Researcher: The target is a Barstar family protein from Rhodococcus: MRADLTLLETTRSGAADLEEQLRQDGRVVHLRGRKMTTLRQLFDEFAAALQFPYYFGANKDAFDECLSEVCEAAAPSVLVFDAHELLTGEPDQMAWFVAVLGQIPLRVILQVPPQHADAVAERFAAAGHGDLGRSAEPGA

The starting design is an 85-residue minibinder: REEVDRVLERAIRLARRAGLDELRERAEKYRERFRSADPSEFESLFNVLDIIFRRLERKLSGEQRREAERLHREFRREMRELIAQ

How does it sit?

Modeller: All structures and binding effects here are computed predictions rather than experimental measurements. The binder's helices 2 and 3 lie against an acidic helical stretch of the target, from Asp61 to Glu72. Helix 3 also reaches the target loop bearing Tyr55, Gly57 and Asn59. Each round is compared with the reference, the best design so far.

Researcher: We begin in helix 3 with Arg58 to Met and Lys59 to Asn. Arg58 hydrogen-bonds to target Tyr55 and pairs with Glu69; Lys59 pairs with target Glu72.

Modeller: The variant is expected to be a far weaker binder. It has no reliable pose, plausibly because neutral side chains cannot replace those salt bridges.

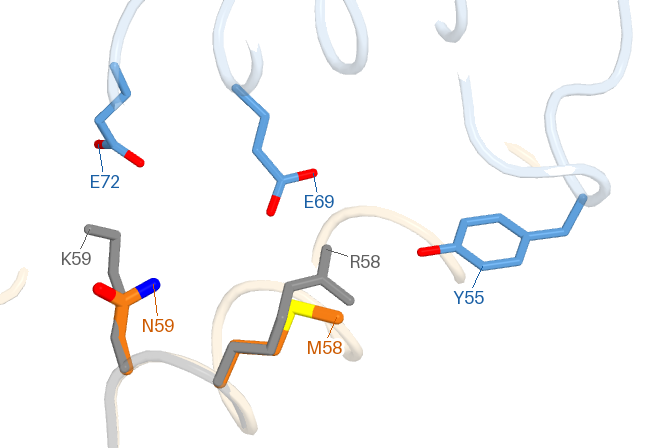
Arg58 to Met and Lys59 to Asn overlaid on the earlier pose, old side chains gray, new orange, and target Tyr55, Glu69 and Glu72 blue. In every panel, a dashed line is a polar contact in that particular model; some don't hold up in repeat predictions, and the text doesn't count them.

Researcher: And Arg54 to Leu, in helix 3? The arginine rests against target Tyr55.

Modeller: A much weaker binder is expected, with no dependable placement. Leucine may be too short to lie along the ring.

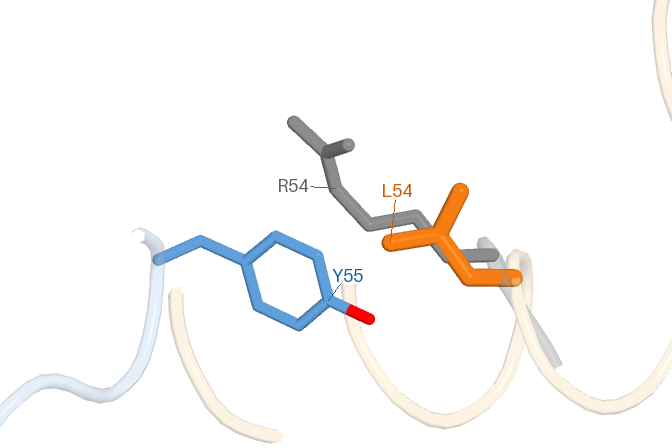
Arg54 to Leu beside target Tyr55.

Researcher: Helix 2 takes Glu22 to Phe and Tyr30 to Trp. Glu22 sits near target Glu72; Tyr30 touches target Asp61 and Glu65, hydrogen-bonding to the latter.

Modeller: This is expected to be a stronger binder and becomes the reference. Phe22 leans on target Glu72, while Trp30 keeps the hydrogen bond and covers target Asp61 and Asp64. Binder Lys29 and Arg55 gain hydrogen bonds to target Gln103 and Ser68, respectively. Relieved charge repulsion and a broader ring may both contribute.

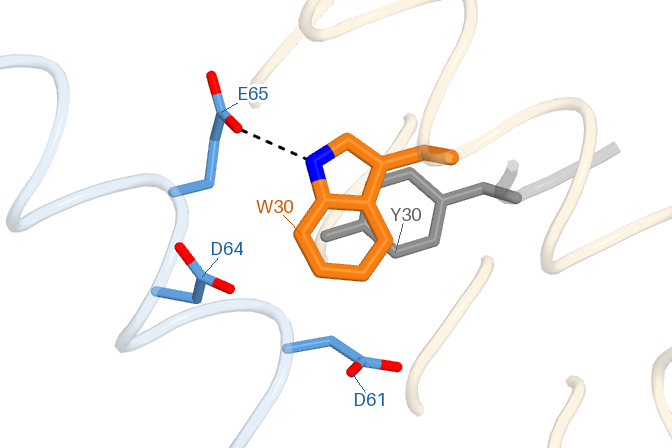
Tyr30 to Trp with target Asp61, Asp64 and Glu65.

Researcher: What about Ile52 to Leu, where helix 3 meets target Glu65?

Modeller: Predicted binding is about the same, so the reference stays. Leucine makes the same contact, as suits its similar size.

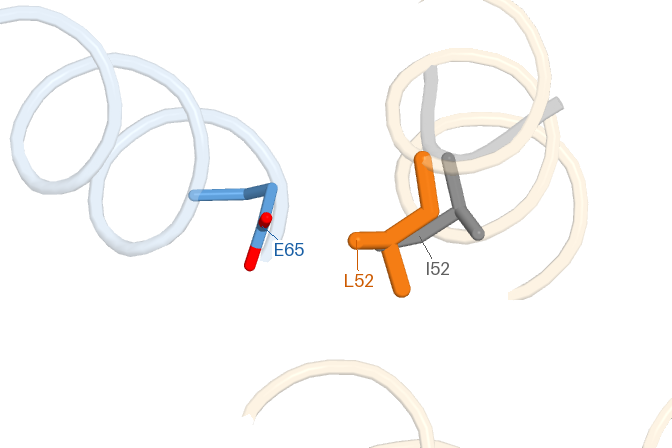
Ile52 to Leu beside target Glu65.

Researcher: And Arg54 to Lys, at the contact with target Tyr55?

Modeller: That is expected to be a far weaker binder, lacking a trustworthy pose. Lysine keeps the charge yet fares like leucine, suggesting that arginine's flat guanidinium group matters against the ring.

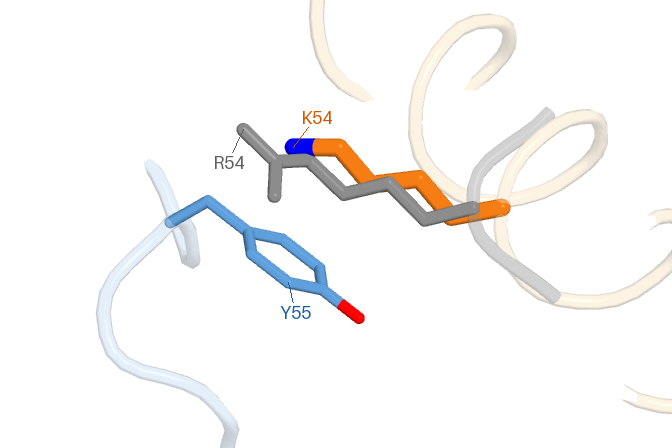
Arg54 to Lys beside target Tyr55.

Researcher: Next are Ile51 to Leu and Arg55 to Lys, in helix 3. Ile51 touches target Tyr55, Ala62 and Glu65. Arg55 pairs with target Glu65 and Glu72, hydrogen-bonds to Ser68 and touches Glu69.

Modeller: The expectation is a weaker binder. Leu51 adds target Cys66 and Lys55 keeps the salt bridges, but the Ser68 bond goes, as does binder Asn47's bond to target Asn59. Those losses may explain it, though either mutation could be responsible.

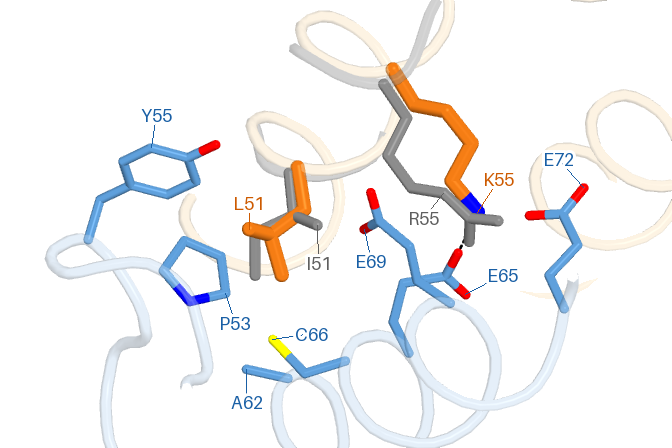
Ile51 to Leu and Arg55 to Lys with target Tyr55, Ala62, Glu65, Cys66 and Glu72.

Researcher: What of Arg26 to Asn with Asn47 to Met? From helix 2, Arg26 pairs with target Asp64 and Glu65 and bonds to Ser68. From helix 3, Asn47 hydrogen-bonds to target Asn59 and the backbone of Tyr55 and Gly57.

Modeller: Together they are expected to give a much weaker binder. No convincing pose emerges, perhaps because Asn26 lacks the charge and Met47 cannot supply those hydrogen bonds.

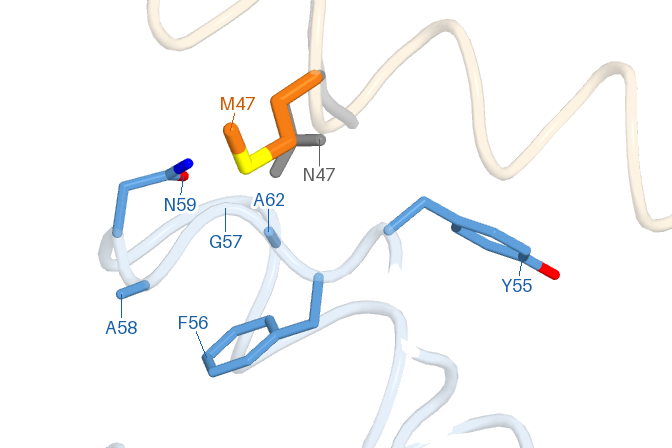
Asn47 to Met overlaid on the earlier pose, near target Tyr55, Gly57 and Asn59.

Researcher: Now Ala15 to Val, Ser44 to Asp and Ile52 to Leu. Ala15, in helix 1, has no lasting target contact; helix 3's Ser44 and Ile52 touch target Asn59 and Glu65, respectively.

Modeller: A stronger binder is expected, and all three enter the reference. Val15 stays off the interface, Asp44 still meets Asn59, Leu52 grazes Glu65, and binder Ile51 reaches target Cys66. Leu52 alone made little difference, but the contacts do not reveal what earns the gain.

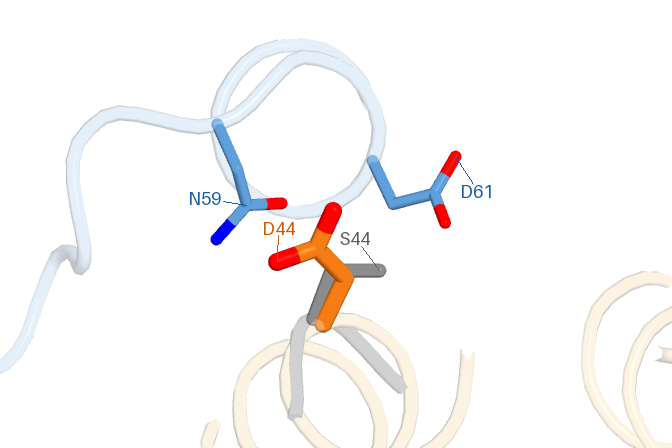
Ser44 to Asp near target Asn59 and Asp61.

Researcher: How about Leu45 to Lys? This helix 3 leucine only brushes target Asp61.

Modeller: It is expected to be a stronger binder, so Lys45 carries forward. Its new salt bridge to Asp61 probably outweighs binder Arg33 losing that partner and binder Val48 leaving target Ala62.

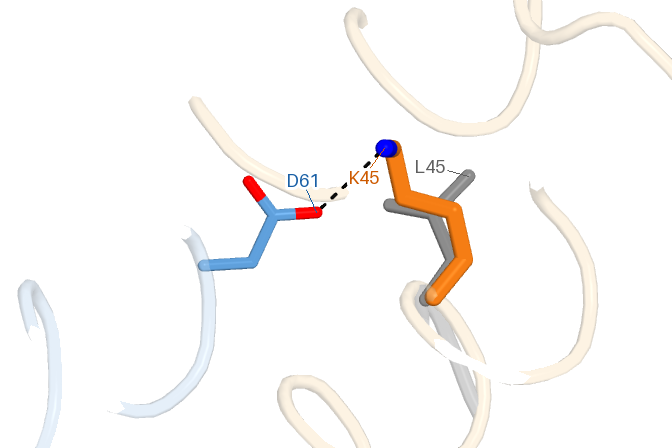
Leu45 to Lys beside target Asp61.

Researcher: And Leu60 to Ala, in a binder loop without persistent target contact?

Modeller: A weaker binder is expected. Ala60 is also off the interface; binder Arg26 now touches target Ser68, while binder Ile51 leaves target Cys66. The contacts offer no clear explanation, though leucine might support the fold.

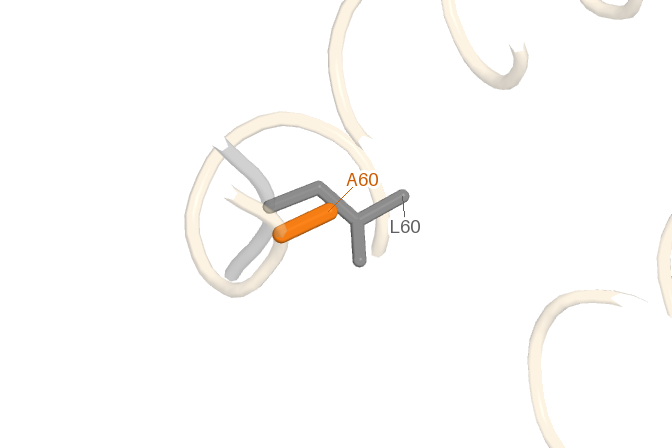
Leu60 to Ala, with no target residue close enough to draw.

Researcher: This round combines Phe22 to Arg, Trp30 to Tyr and Leu52 to Ala. Phe22 touches target Glu72, Trp30 covers target Asp61 and Asp64 and bonds to Glu65, and Leu52 touches that same glutamate.

Modeller: The combination is expected to be a weaker binder. Arg22 merely skims target Met1, Tyr30 resumes its starting contacts, and Ala52 hardly reaches Glu65. Among other shifts, binder Lys29 loses target Gln103. Reduced packing is a plausible cause, with no single mutation isolated.

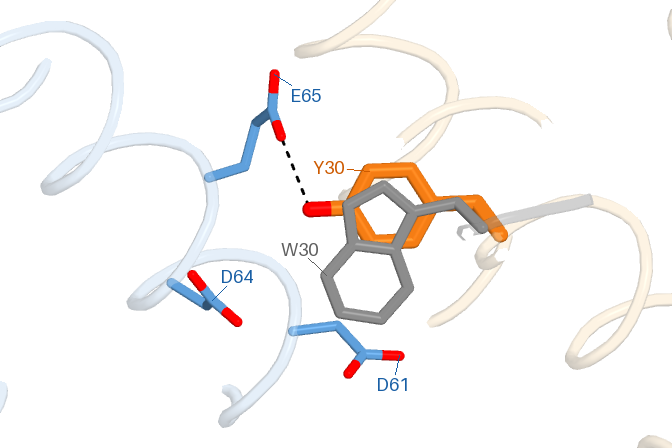
Trp30 to Tyr with target Asp61, Asp64 and Glu65.

Researcher: What does Lys45 to Arg do, at the salt bridge to target Asp61?

Modeller: Expected binding hardly changes, and Lys45 stays. Arginine keeps the bridge while neighbouring contacts shuffle, so either positive side chain seems adequate.

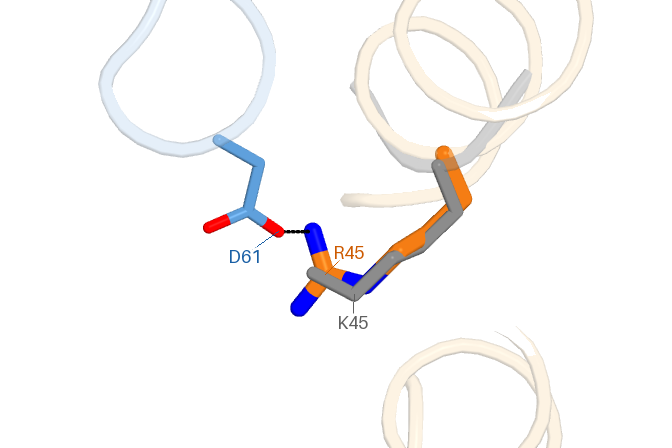
Lys45 to Arg beside target Asp61.

Researcher: Then Phe22 to Tyr, Lys45 to Ile and Leu52 to Asp? The old residues meet target Glu72, Asp61 and Glu65, respectively.

Modeller: A far weaker binder is expected, and its placement is uncertain. Removing a salt bridge and putting an acid beside Glu65 could both hurt; tyrosine's effect cannot be separated.

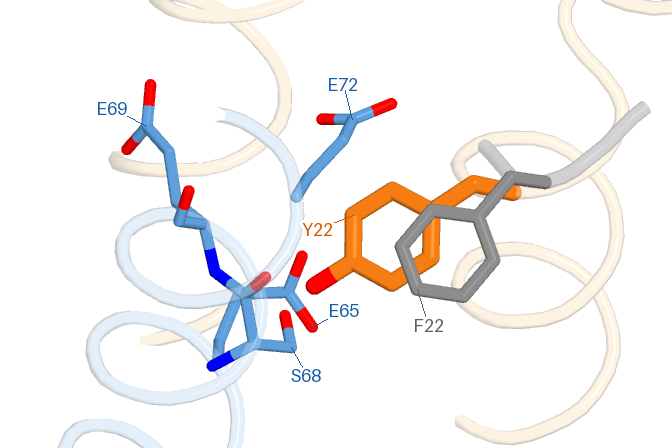
Phe22 to Tyr overlaid on the earlier pose, near target Glu65, Ser68, Glu69 and Glu72.

Researcher: Consider Arg26 to Ser, Lys29 to Leu and Lys59 to His. Arg26 pairs with target Asp64 and Glu65, and Lys59 with target Glu72. Helix 2's Lys29 pairs with target Asp64 and bonds to Gln103.

Modeller: This is expected to be a much weaker binder. It finds no credible pose, probably because so much positive charge facing the acidic helix disappears.

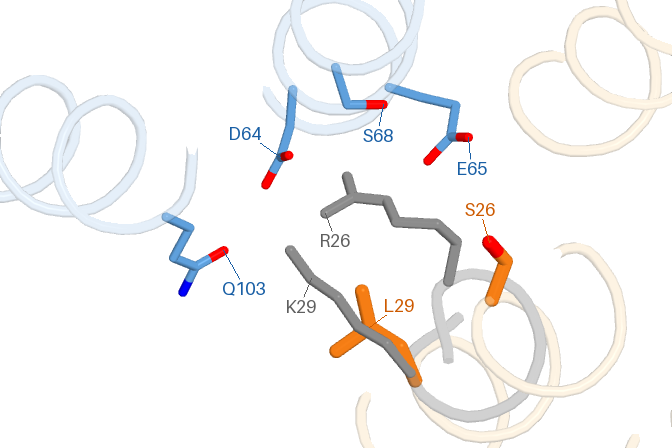
Arg26 to Ser and Lys29 to Leu overlaid on the earlier pose, near target Asp64, Glu65, Ser68 and Gln103.

Researcher: And Val48 to Ala, where helix 3 touches target Asp61 and Glu65?

Modeller: A comparable binder is expected, so valine remains. Ala48 retains only Asp61, but binder Trp30 now leans on Glu65, and binder Arg33 replaces Lys29 in pairing with target Asp64. Neighbours may be compensating.

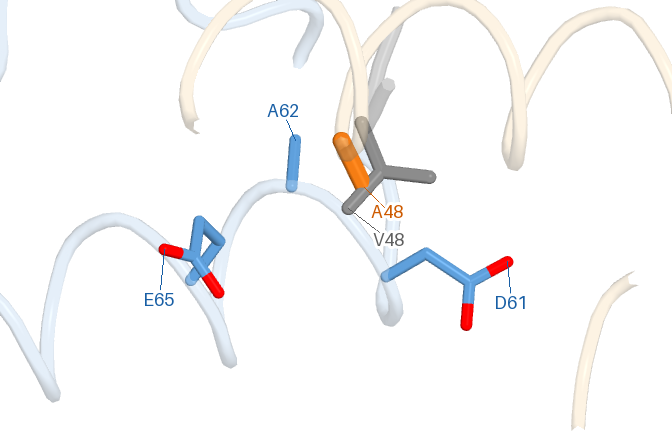
Val48 to Ala with target Asp61, Ala62 and Glu65.

Researcher: What about Arg35 to Leu, in helix 2, with no regular target contact?

Modeller: Predicted binding stays level and the reference holds. Leucine likewise sits off the interface, which probably explains it.

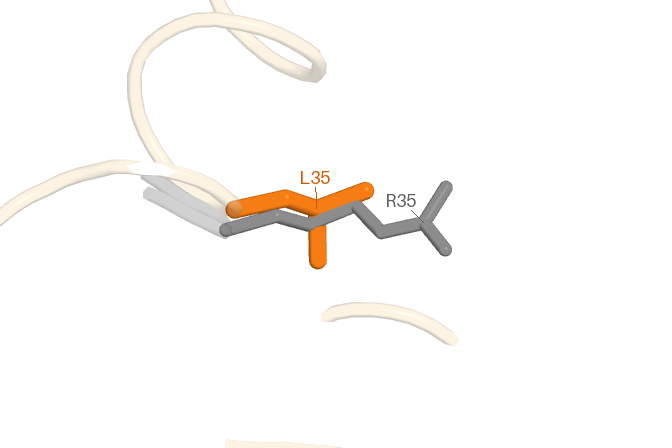
Arg35 to Leu, with no target residue close enough to draw.

Researcher: And Glu28 to Gln, also in helix 2 and off the interface?

Modeller: Neither a stronger nor a weaker binder is expected, so Glu28 stays. Glutamine makes no lasting contact. Binder Val48 regains target Ala62 while binder Leu52 leaves target Glu65, apparently to little net effect.

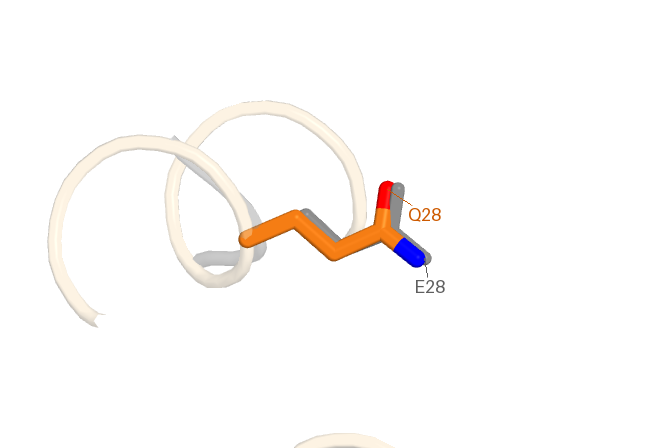
Glu28 to Gln, with no target residue close enough to draw.

Researcher: Which design is best overall?

Modeller: The one carrying Ala15 to Val, Glu22 to Phe, Tyr30 to Trp, Ser44 to Asp, Leu45 to Lys and Ile52 to Leu. It has a confidently modelled interface and is expected to be a far stronger binder than the start: REEVDRVLERAIRLVRRAGLDFLRERAEKWRERFRSADPSEFEDKFNVLDILFRRLERKLSGEQRREAERLHREFRREMRELIAQ

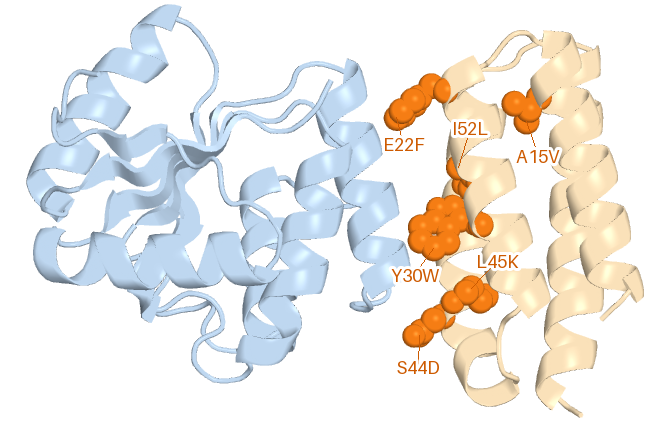
The final complex, target pale blue and binder pale orange, with side chains changed from the start as orange spheres.

Researcher: What does this target want from a binder?

Modeller: The predictions favor positive side chains along its acidic helix: binder Arg26, Lys29, Arg55, Arg58 and Lys59, plus Lys or Arg at 45. They also favor aromatic packing from binder Phe22 and Trp30, Ile at 51, and Ile or Leu at 52. At the target's loop, they favor binder Asn47 for backbone hydrogen bonds and Arg54 against target Tyr55. Apart from positions 45, 52 and 54, these preferences rest on combined mutations.

Binder positions 28, 35 and 48 tolerate the substitutions tried. The predictions argue against stripping positive charge from the interface, placing acids at binder 22 or 52, replacing Arg54 even with lysine, or trimming Leu60 to alanine just because it sits outside the interface.